Student: How does the starting nanobody sit on its target, a bacterial NTP pyrophosphohydrolase MazG-like domain-containing protein?

Target: MGTGERSDMEDATGAGDRDSYATMLAAVQRFHDKHRFRETGGEELTYRIALMAEELGEISSCVTKGKDLEHLAEECADLFILLLGTAISARFDLRDAFWAKMERLMRREARMINGRIRVSEFRDT

Starting design: QLQLVESGGGLVQAGGSMRLSCAASRNTRTFMVGWHRQAPGKQRELVAKILSSFTYYADSVKGRFTISRDNTKNTVYLQMNSLKVEDTAVYYCAAFRAFKAETYWGQGTQVTVSS

Co-folded model of the target and the binder:
Amino acid sequence: MGTGERSDMEDATGAGDRDSYATMLAAVQRFHDKHRFRETGGEELTYRIALMAEELGEISSCVTKGKDLEHLAEECADLFILLLGTAISARFDLRDAFWAKMERLMRREARMINGRIRVSEFRDT
Amino acid sequence: QLQLVESGGGLVQAGGSMRLSCAASRNTRTFMVGWHRQAPGKQRELVAKILSSFTYYADSVKGRFTISRDNTKNTVYLQMNSLKVEDTAVYYCAAFRAFKAETYWGQGTQVTVSS
């Protein structure tokens, strides 16, 4: 037993309700429902790609114009919300895609090619 | 930070046609752009709006009005056909982006339909 009575799982269950992926996705779903995006074209993929491209430009502006980290965090949050909304709109599971990608990335090896580091994909089977 | 300027209004006889233009100071691809109108003594009402490939029309104008967007000119159009005296109003262009809680309005253009 550790020296205190603290459970290692307490932070995952007690503090994380609003911070879970499912909770954040539900909040974005409510935002989409409020504005009726599915019925009004706000869930079309081409439109959402344009929204995300514009948001990336806002993030870049924070860096090129020397804005503080609070502004940068806000614009990054905007892009995160747009990504969740795109998963809703195009009906794919972004969480599953994230974990599948992370698993593959963690299996890759870095290699030096012509003095530059490069990530290569390897498969055991 | 988005400027909208309407044009194309004026006097037209009932049954006639007119095209309104809404020139934007930059690309409006990420906005829902719409036309609203306000007749004397009445509240401003939505007439038509466009987002991506989706369009919406108020029942009172459906089949007579067509909204369209030309992204190369940063311009949204309202083609108004079979005009009626009750279409007389000041027409306003609006651009709305719920994600940023942003709404921009033009100054309006008068449309007068005479019998």

Tutor: Every structure and effect here is predicted, and none is measured. Numbering runs sequentially along each chain, not by an antibody scheme.

In the binder's CDR1 loop, Arg29 and Thr30 lie against the target helix bearing Ala50 and Glu54. In CDR2, Leu51 through Phe54 meet the target between Glu39 and Tyr47. In CDR3, Ala98 touches target His35 and Phe37, Phe99 rests on a largely nonpolar patch, and Arg97 and Lys100 pair with acidic side chains.

Student: The first round puts valine in place of the binder's Phe99, which contacts target Phe31, Asp78, Ile81 and Leu82. What happens?

Tutor: The mutation is predicted to be tolerated, with no real gain, so the start remains the working design. Valine keeps all but Phe31, suggesting that the ring is dispensable.

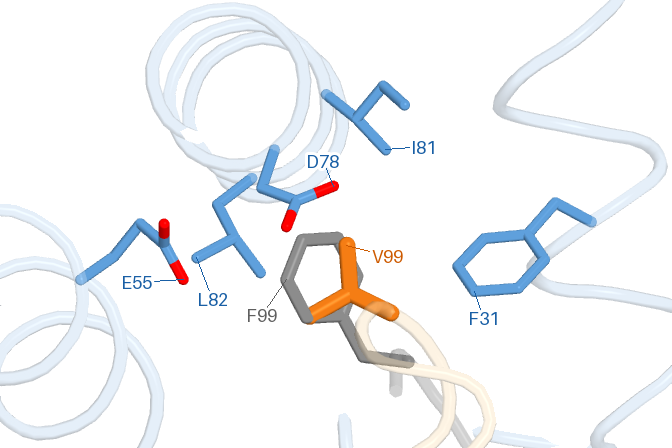
Valine (orange) in place of Phe99 (gray), with target Phe31, Asp78, Ile81 and Leu82 in blue. Each close-up shows one of several predicted models, with close polar atoms joined by dashes; the text follows the consensus of the predictions, so the two can differ.

Student: And histidine in place of Phe96, which only grazes target His35?

Tutor: Predicted affinity decreases, and no reliable pose emerges. So faint a contact does not explain the loss.

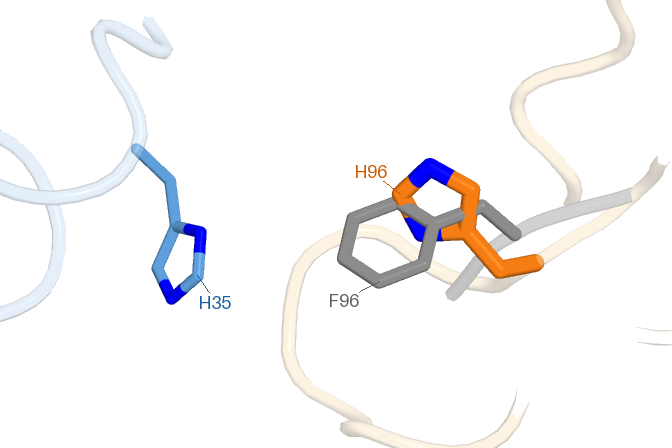
Histidine in place of Phe96, overlaid on the earlier pose beside target His35.

Student: Binder Thr30 touches target Ala50 and Leu51, and hydrogen-bonds to Glu54 and, through its backbone, Tyr47. What about glutamine in place of Thr30?

Tutor: That is predicted to be damaging, and the binder's placement becomes uncertain. Glutamine may fit this helix less well than compact, branched threonine.

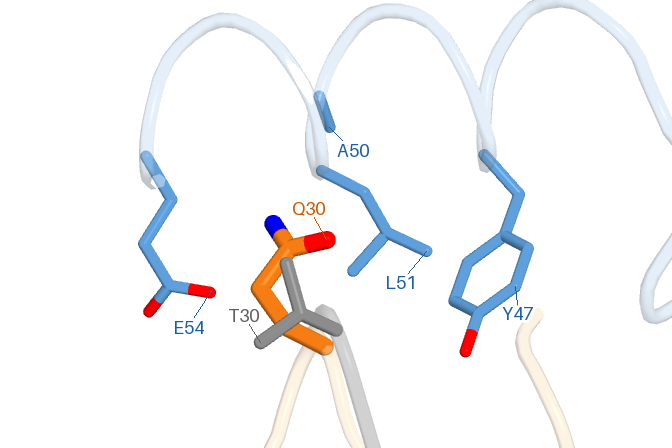
Glutamine in place of Thr30, with target Tyr47, Ala50, Leu51 and Glu54.

Student: What of alanine in place of Ser52, which hydrogen-bonds to target Glu44?

Tutor: Predicted affinity holds steady, and serine stays. Alanine rests against target Glu44 and Tyr47, so close packing may substitute for the bond.

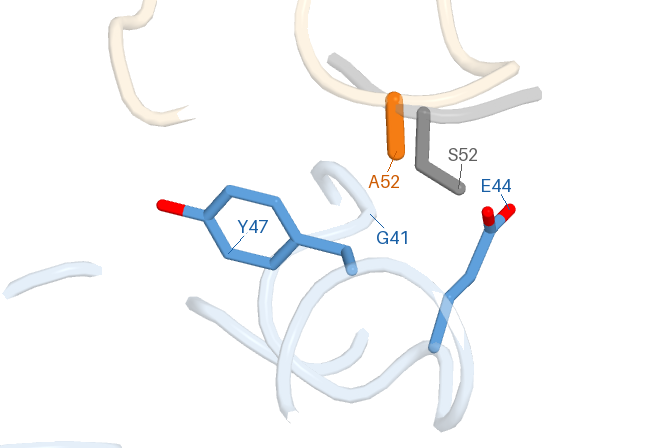
Alanine in place of Ser52, near target Gly41, Glu44 and Tyr47.

Student: How does phenylalanine fare in place of Ala98, which touches target His35 and Phe37?

Tutor: Predicted affinity increases, and Phe98 enters the working design. It meets the same partners, probably covering their rings more fully than a methyl group can. Binder Ser52 gains contact with target Tyr47, while Thr30 loses its backbone bond to that residue.

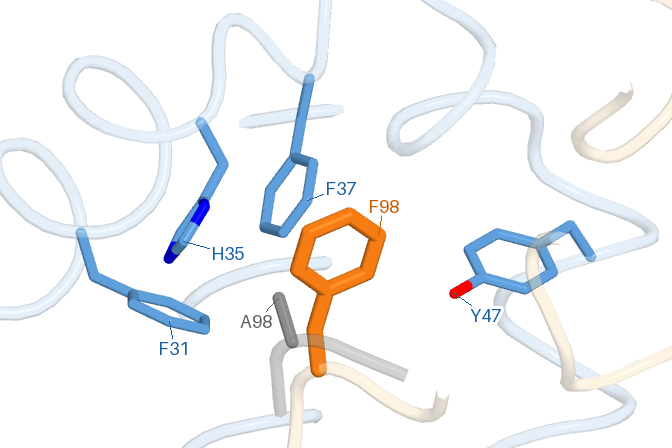
Phenylalanine in place of Ala98, with target Phe31, His35, Phe37 and Tyr47.

Student: Binder Thr30 still touches target Ala50 and Leu51 and bonds to Glu54. Does asparagine in place of Thr30 matter?

Tutor: Predicted affinity decreases sharply, leaving no dependable pose. Both amides fall short, so polarity alone seems insufficient. Threonine offers a methyl for packing right beside its hydroxyl.

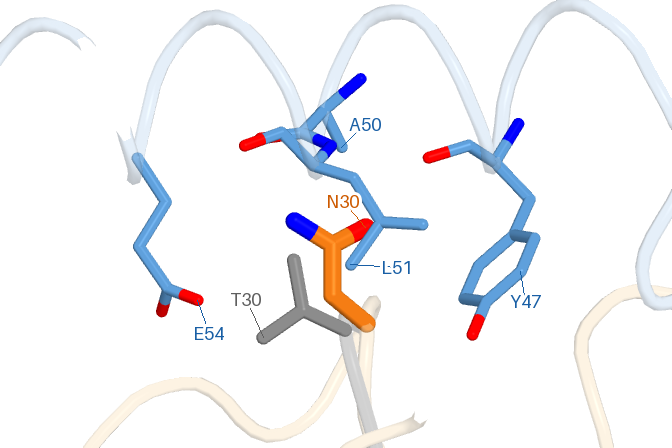
Asparagine in place of Thr30, overlaid on the earlier pose near target Ala50, Leu51 and Glu54.

Student: What about arginine in place of Ser53, whose backbone and side chain both hydrogen-bond to target Glu44?

Tutor: It is predicted to be severely damaging, with the pose unresolved. Opposite charge apparently cannot replace serine's close, paired grip on the acid.

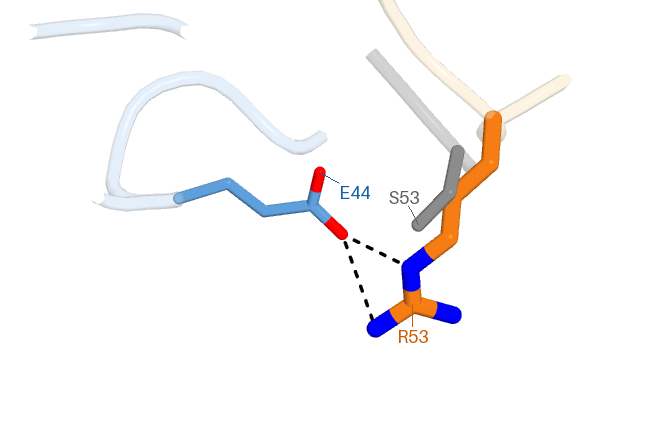
Arginine in place of Ser53, beside target Glu44.

Student: In the working design, Arg26 forms a salt bridge with target Glu54. What follows from serine in place of Arg26?

Tutor: Predicted affinity decreases. Serine makes no lasting contact with the target, presumably lacking both the reach and the charge.

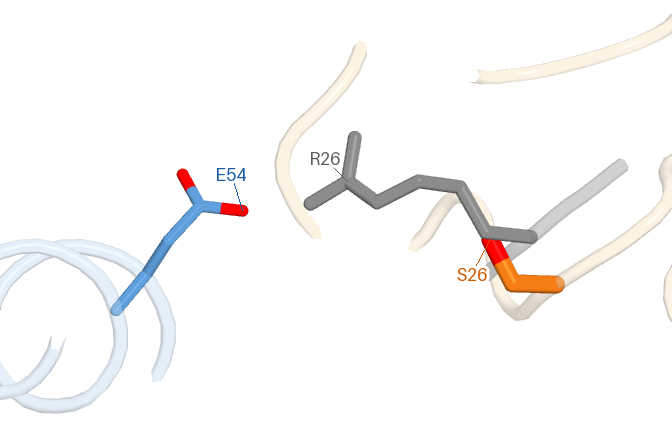
Serine in place of Arg26, with target Glu54.

Student: And isoleucine in place of the binder's Leu51, which lies against target Gly41, Gly42 and Tyr47?

Tutor: Predicted affinity decreases steeply, and no trustworthy arrangement appears. The two residues are the same size, so branching next to the backbone may be the problem.

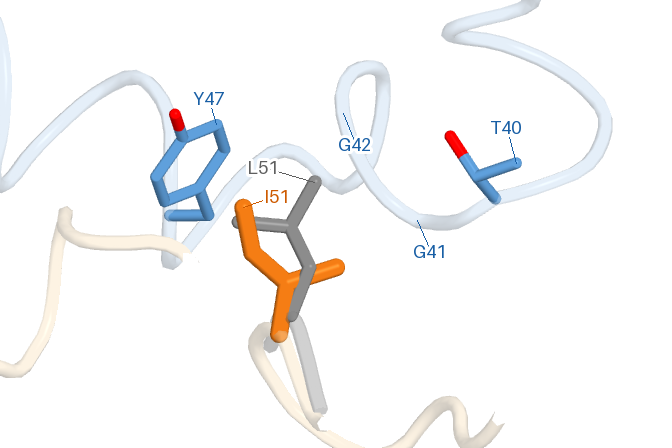
Isoleucine in place of binder Leu51, overlaid on the earlier pose near target Gly41, Gly42 and Tyr47.

Student: Binder Ser52 touches target Tyr47 and bonds to Glu44. How about glycine in place of Ser52?

Tutor: This is predicted to be highly damaging, and the pose is uncertain. Since alanine is tolerated in the starting design, lost packing or a floppier loop is a likelier cause than the missing hydroxyl.

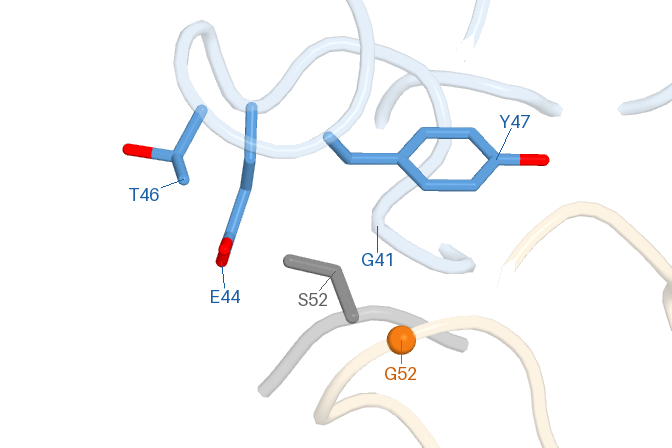
Glycine in place of Ser52, with target Gly41, Glu44, Thr46 and Tyr47.

Student: And tyrosine in place of Ser52, against the same Glu44 and Tyr47?

Tutor: Predicted affinity decreases greatly, again without a convincing pose. The site probably has room for only a small side chain.

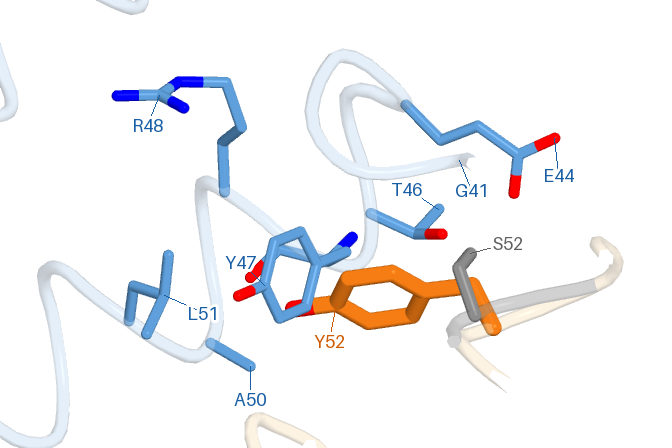
Tyrosine in place of Ser52, overlaid on the earlier pose near target Glu44, Thr46, Tyr47 and Arg48.

Student: What does valine do in place of binder Leu51, next to target Gly41, Gly42 and Tyr47?

Tutor: It is predicted to be damaging. Valine loses Gly42 and the binder shifts, bringing its Met32 onto the target but breaking the Arg26 salt bridge and the Ser53 backbone bond. Like isoleucine, valine branches early, which suggests that leucine's shape matters.

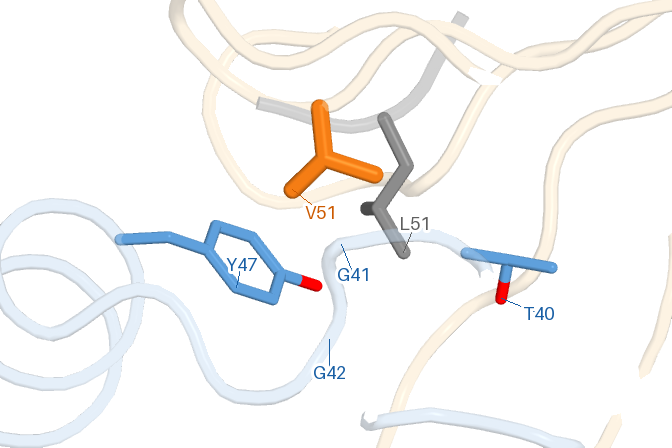
Valine in place of binder Leu51, with target Thr40, Gly41, Gly42 and Tyr47.

Student: This round has lysine in place of Arg97, which forms a salt bridge with target Glu54. What is the result?

Tutor: Predicted affinity decreases. Lysine keeps the bridge and touches target Leu51, so its own contacts do not explain why. The cost may lie in CDR2, where binder Leu51 loses target Gly42 and binder Ser52 loses target Tyr47.

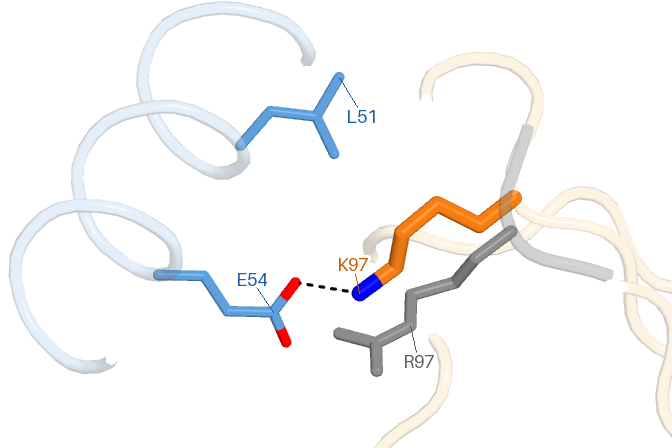
Lysine in place of Arg97, near target Leu51 and Glu54.

Student: What about alanine in place of Ser53, the serine bonded to target Glu44 by backbone and hydroxyl?

Tutor: That is predicted to be very damaging, with no settled pose. Even a small replacement suffers, which points to the hydroxyl itself.

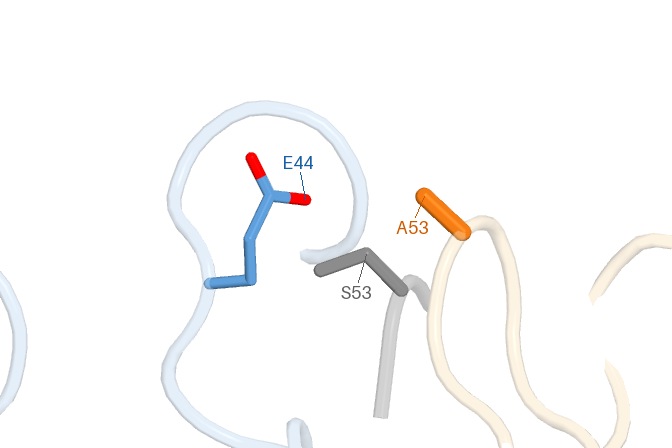
Alanine in place of Ser53, beside target Glu44.

Student: And isoleucine in place of Arg97, the partner of target Glu54?

Tutor: Predicted affinity decreases sharply, and the binder cannot be placed reliably. Isoleucine cannot pair with the acid, which may be why it costs more than lysine.

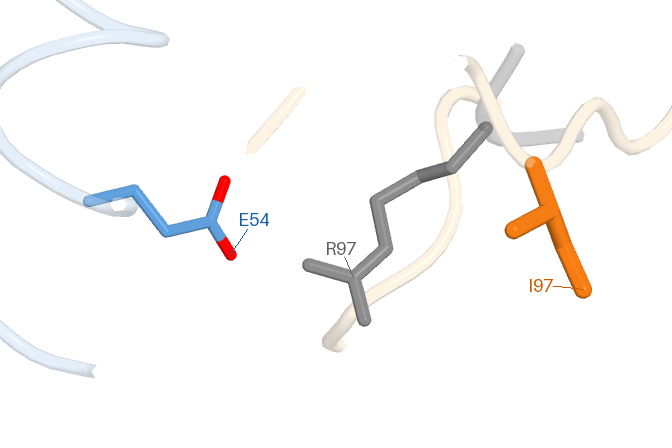
Isoleucine in place of Arg97, with target Glu54.

Student: Binder Phe99 now contacts target Phe31, Leu51 and Leu82. How does leucine in place of Phe99 fare?

Tutor: It is predicted to be advantageous and joins Phe98 in the working design. Leucine meets target Phe31, Asp78, Ile81 and Leu82, and binder Arg97 gains a salt bridge to target Glu58. Leucine may fit this patch better than a flat ring or the shorter valine, though the valine round lacks Phe98.

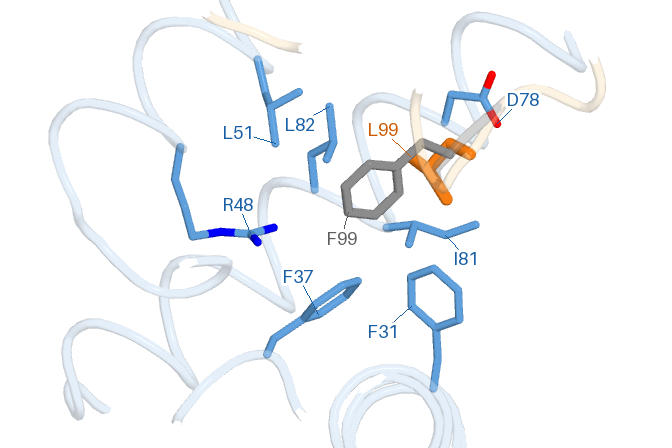
Leucine in place of Phe99, among target Phe31, Leu51, Asp78, Ile81 and Leu82.

Student: What happens with proline in place of Ser53, which still hydrogen-bonds to target Glu44?

Tutor: Predicted affinity decreases greatly, and no clear pose remains. Proline has neither a hydroxyl nor a backbone NH, so it probably forfeits both ways of holding the acid.

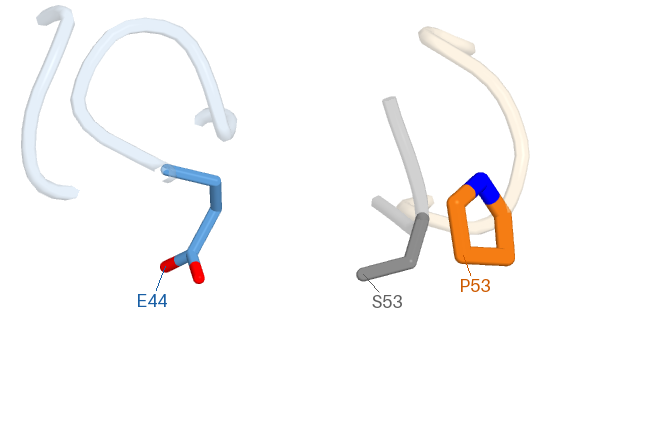
Proline in place of Ser53, beside target Glu44.

Student: And arginine in place of Phe54, which rests on target Glu39, Thr40, Gly41 and Glu44?

Tutor: Predicted affinity increases, and the mutation is kept. Arginine still lies along Thr40 and Gly41, adding a hydrogen bond to the Glu39 backbone and a salt bridge with Glu44. A long, positive side chain likely suits this acidic stretch better than a nonpolar ring. Binder Leu51 also gains target Thr40 and Gly42, while binder Leu99 loses target Phe31.

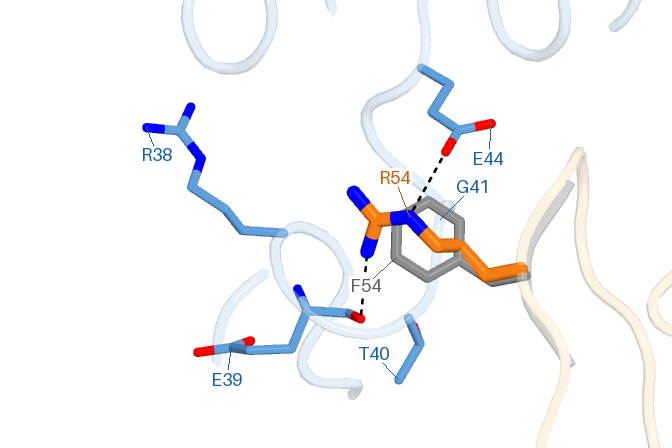
Arginine in place of Phe54, with target Glu39, Thr40, Gly41 and Glu44.

Student: Which design comes out best overall?

Tutor: The one carrying Arg54, Phe98 and Leu99. Its predicted affinity is far above that of the start, and its interface is modelled with moderate confidence.

Final design: QLQLVESGGGLVQAGGSMRLSCAASRNTRTFMVGWHRQAPGKQRELVAKILSSRTYYADSVKGRFTISRDNTKNTVYLQMNSLKVEDTAVYYCAAFRFLKAETYWGQGTQVTVSS

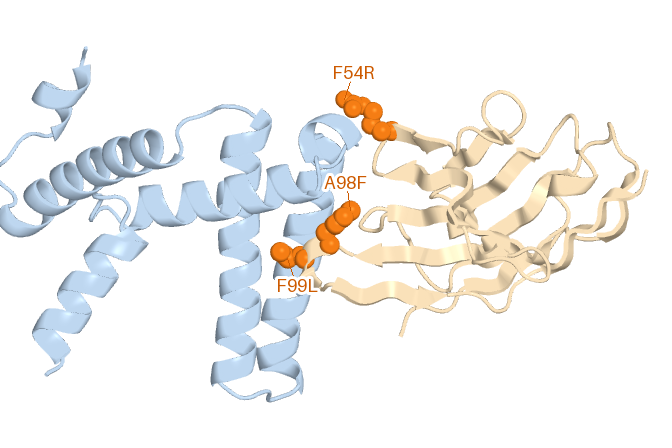
The whole final complex, with the target pale blue, the binder pale orange and side chains that differ from the start as orange spheres.

Student: So what does this target want from a binder?

Tutor: The predictions favor positive side chains facing its acids: binder Arg26 and Arg97 at target Glu54, and binder Arg54 at target Glu44. Binder Lys100 pairs with target Glu55, Glu75 and Asp78, though no round tests it. For packing, they favor an aromatic ring at binder position 98 against target His35 and Phe37, leucine at 99 against target Ile81 and Leu82, and leucine at 51 against the target's glycine pair and Tyr47. They also favor small hydroxyl-bearing residues at binder positions 30 and 53, serine or alanine at 52, and keeping Phe96.

On the binder, they argue against amides at 30, early branching at 51, glycine or bulk at 52, replacing Ser53, and giving up arginine at 26 or 97. Matching charge or size is not enough, since even lysine at 97 and isoleucine at 51 lower predicted affinity.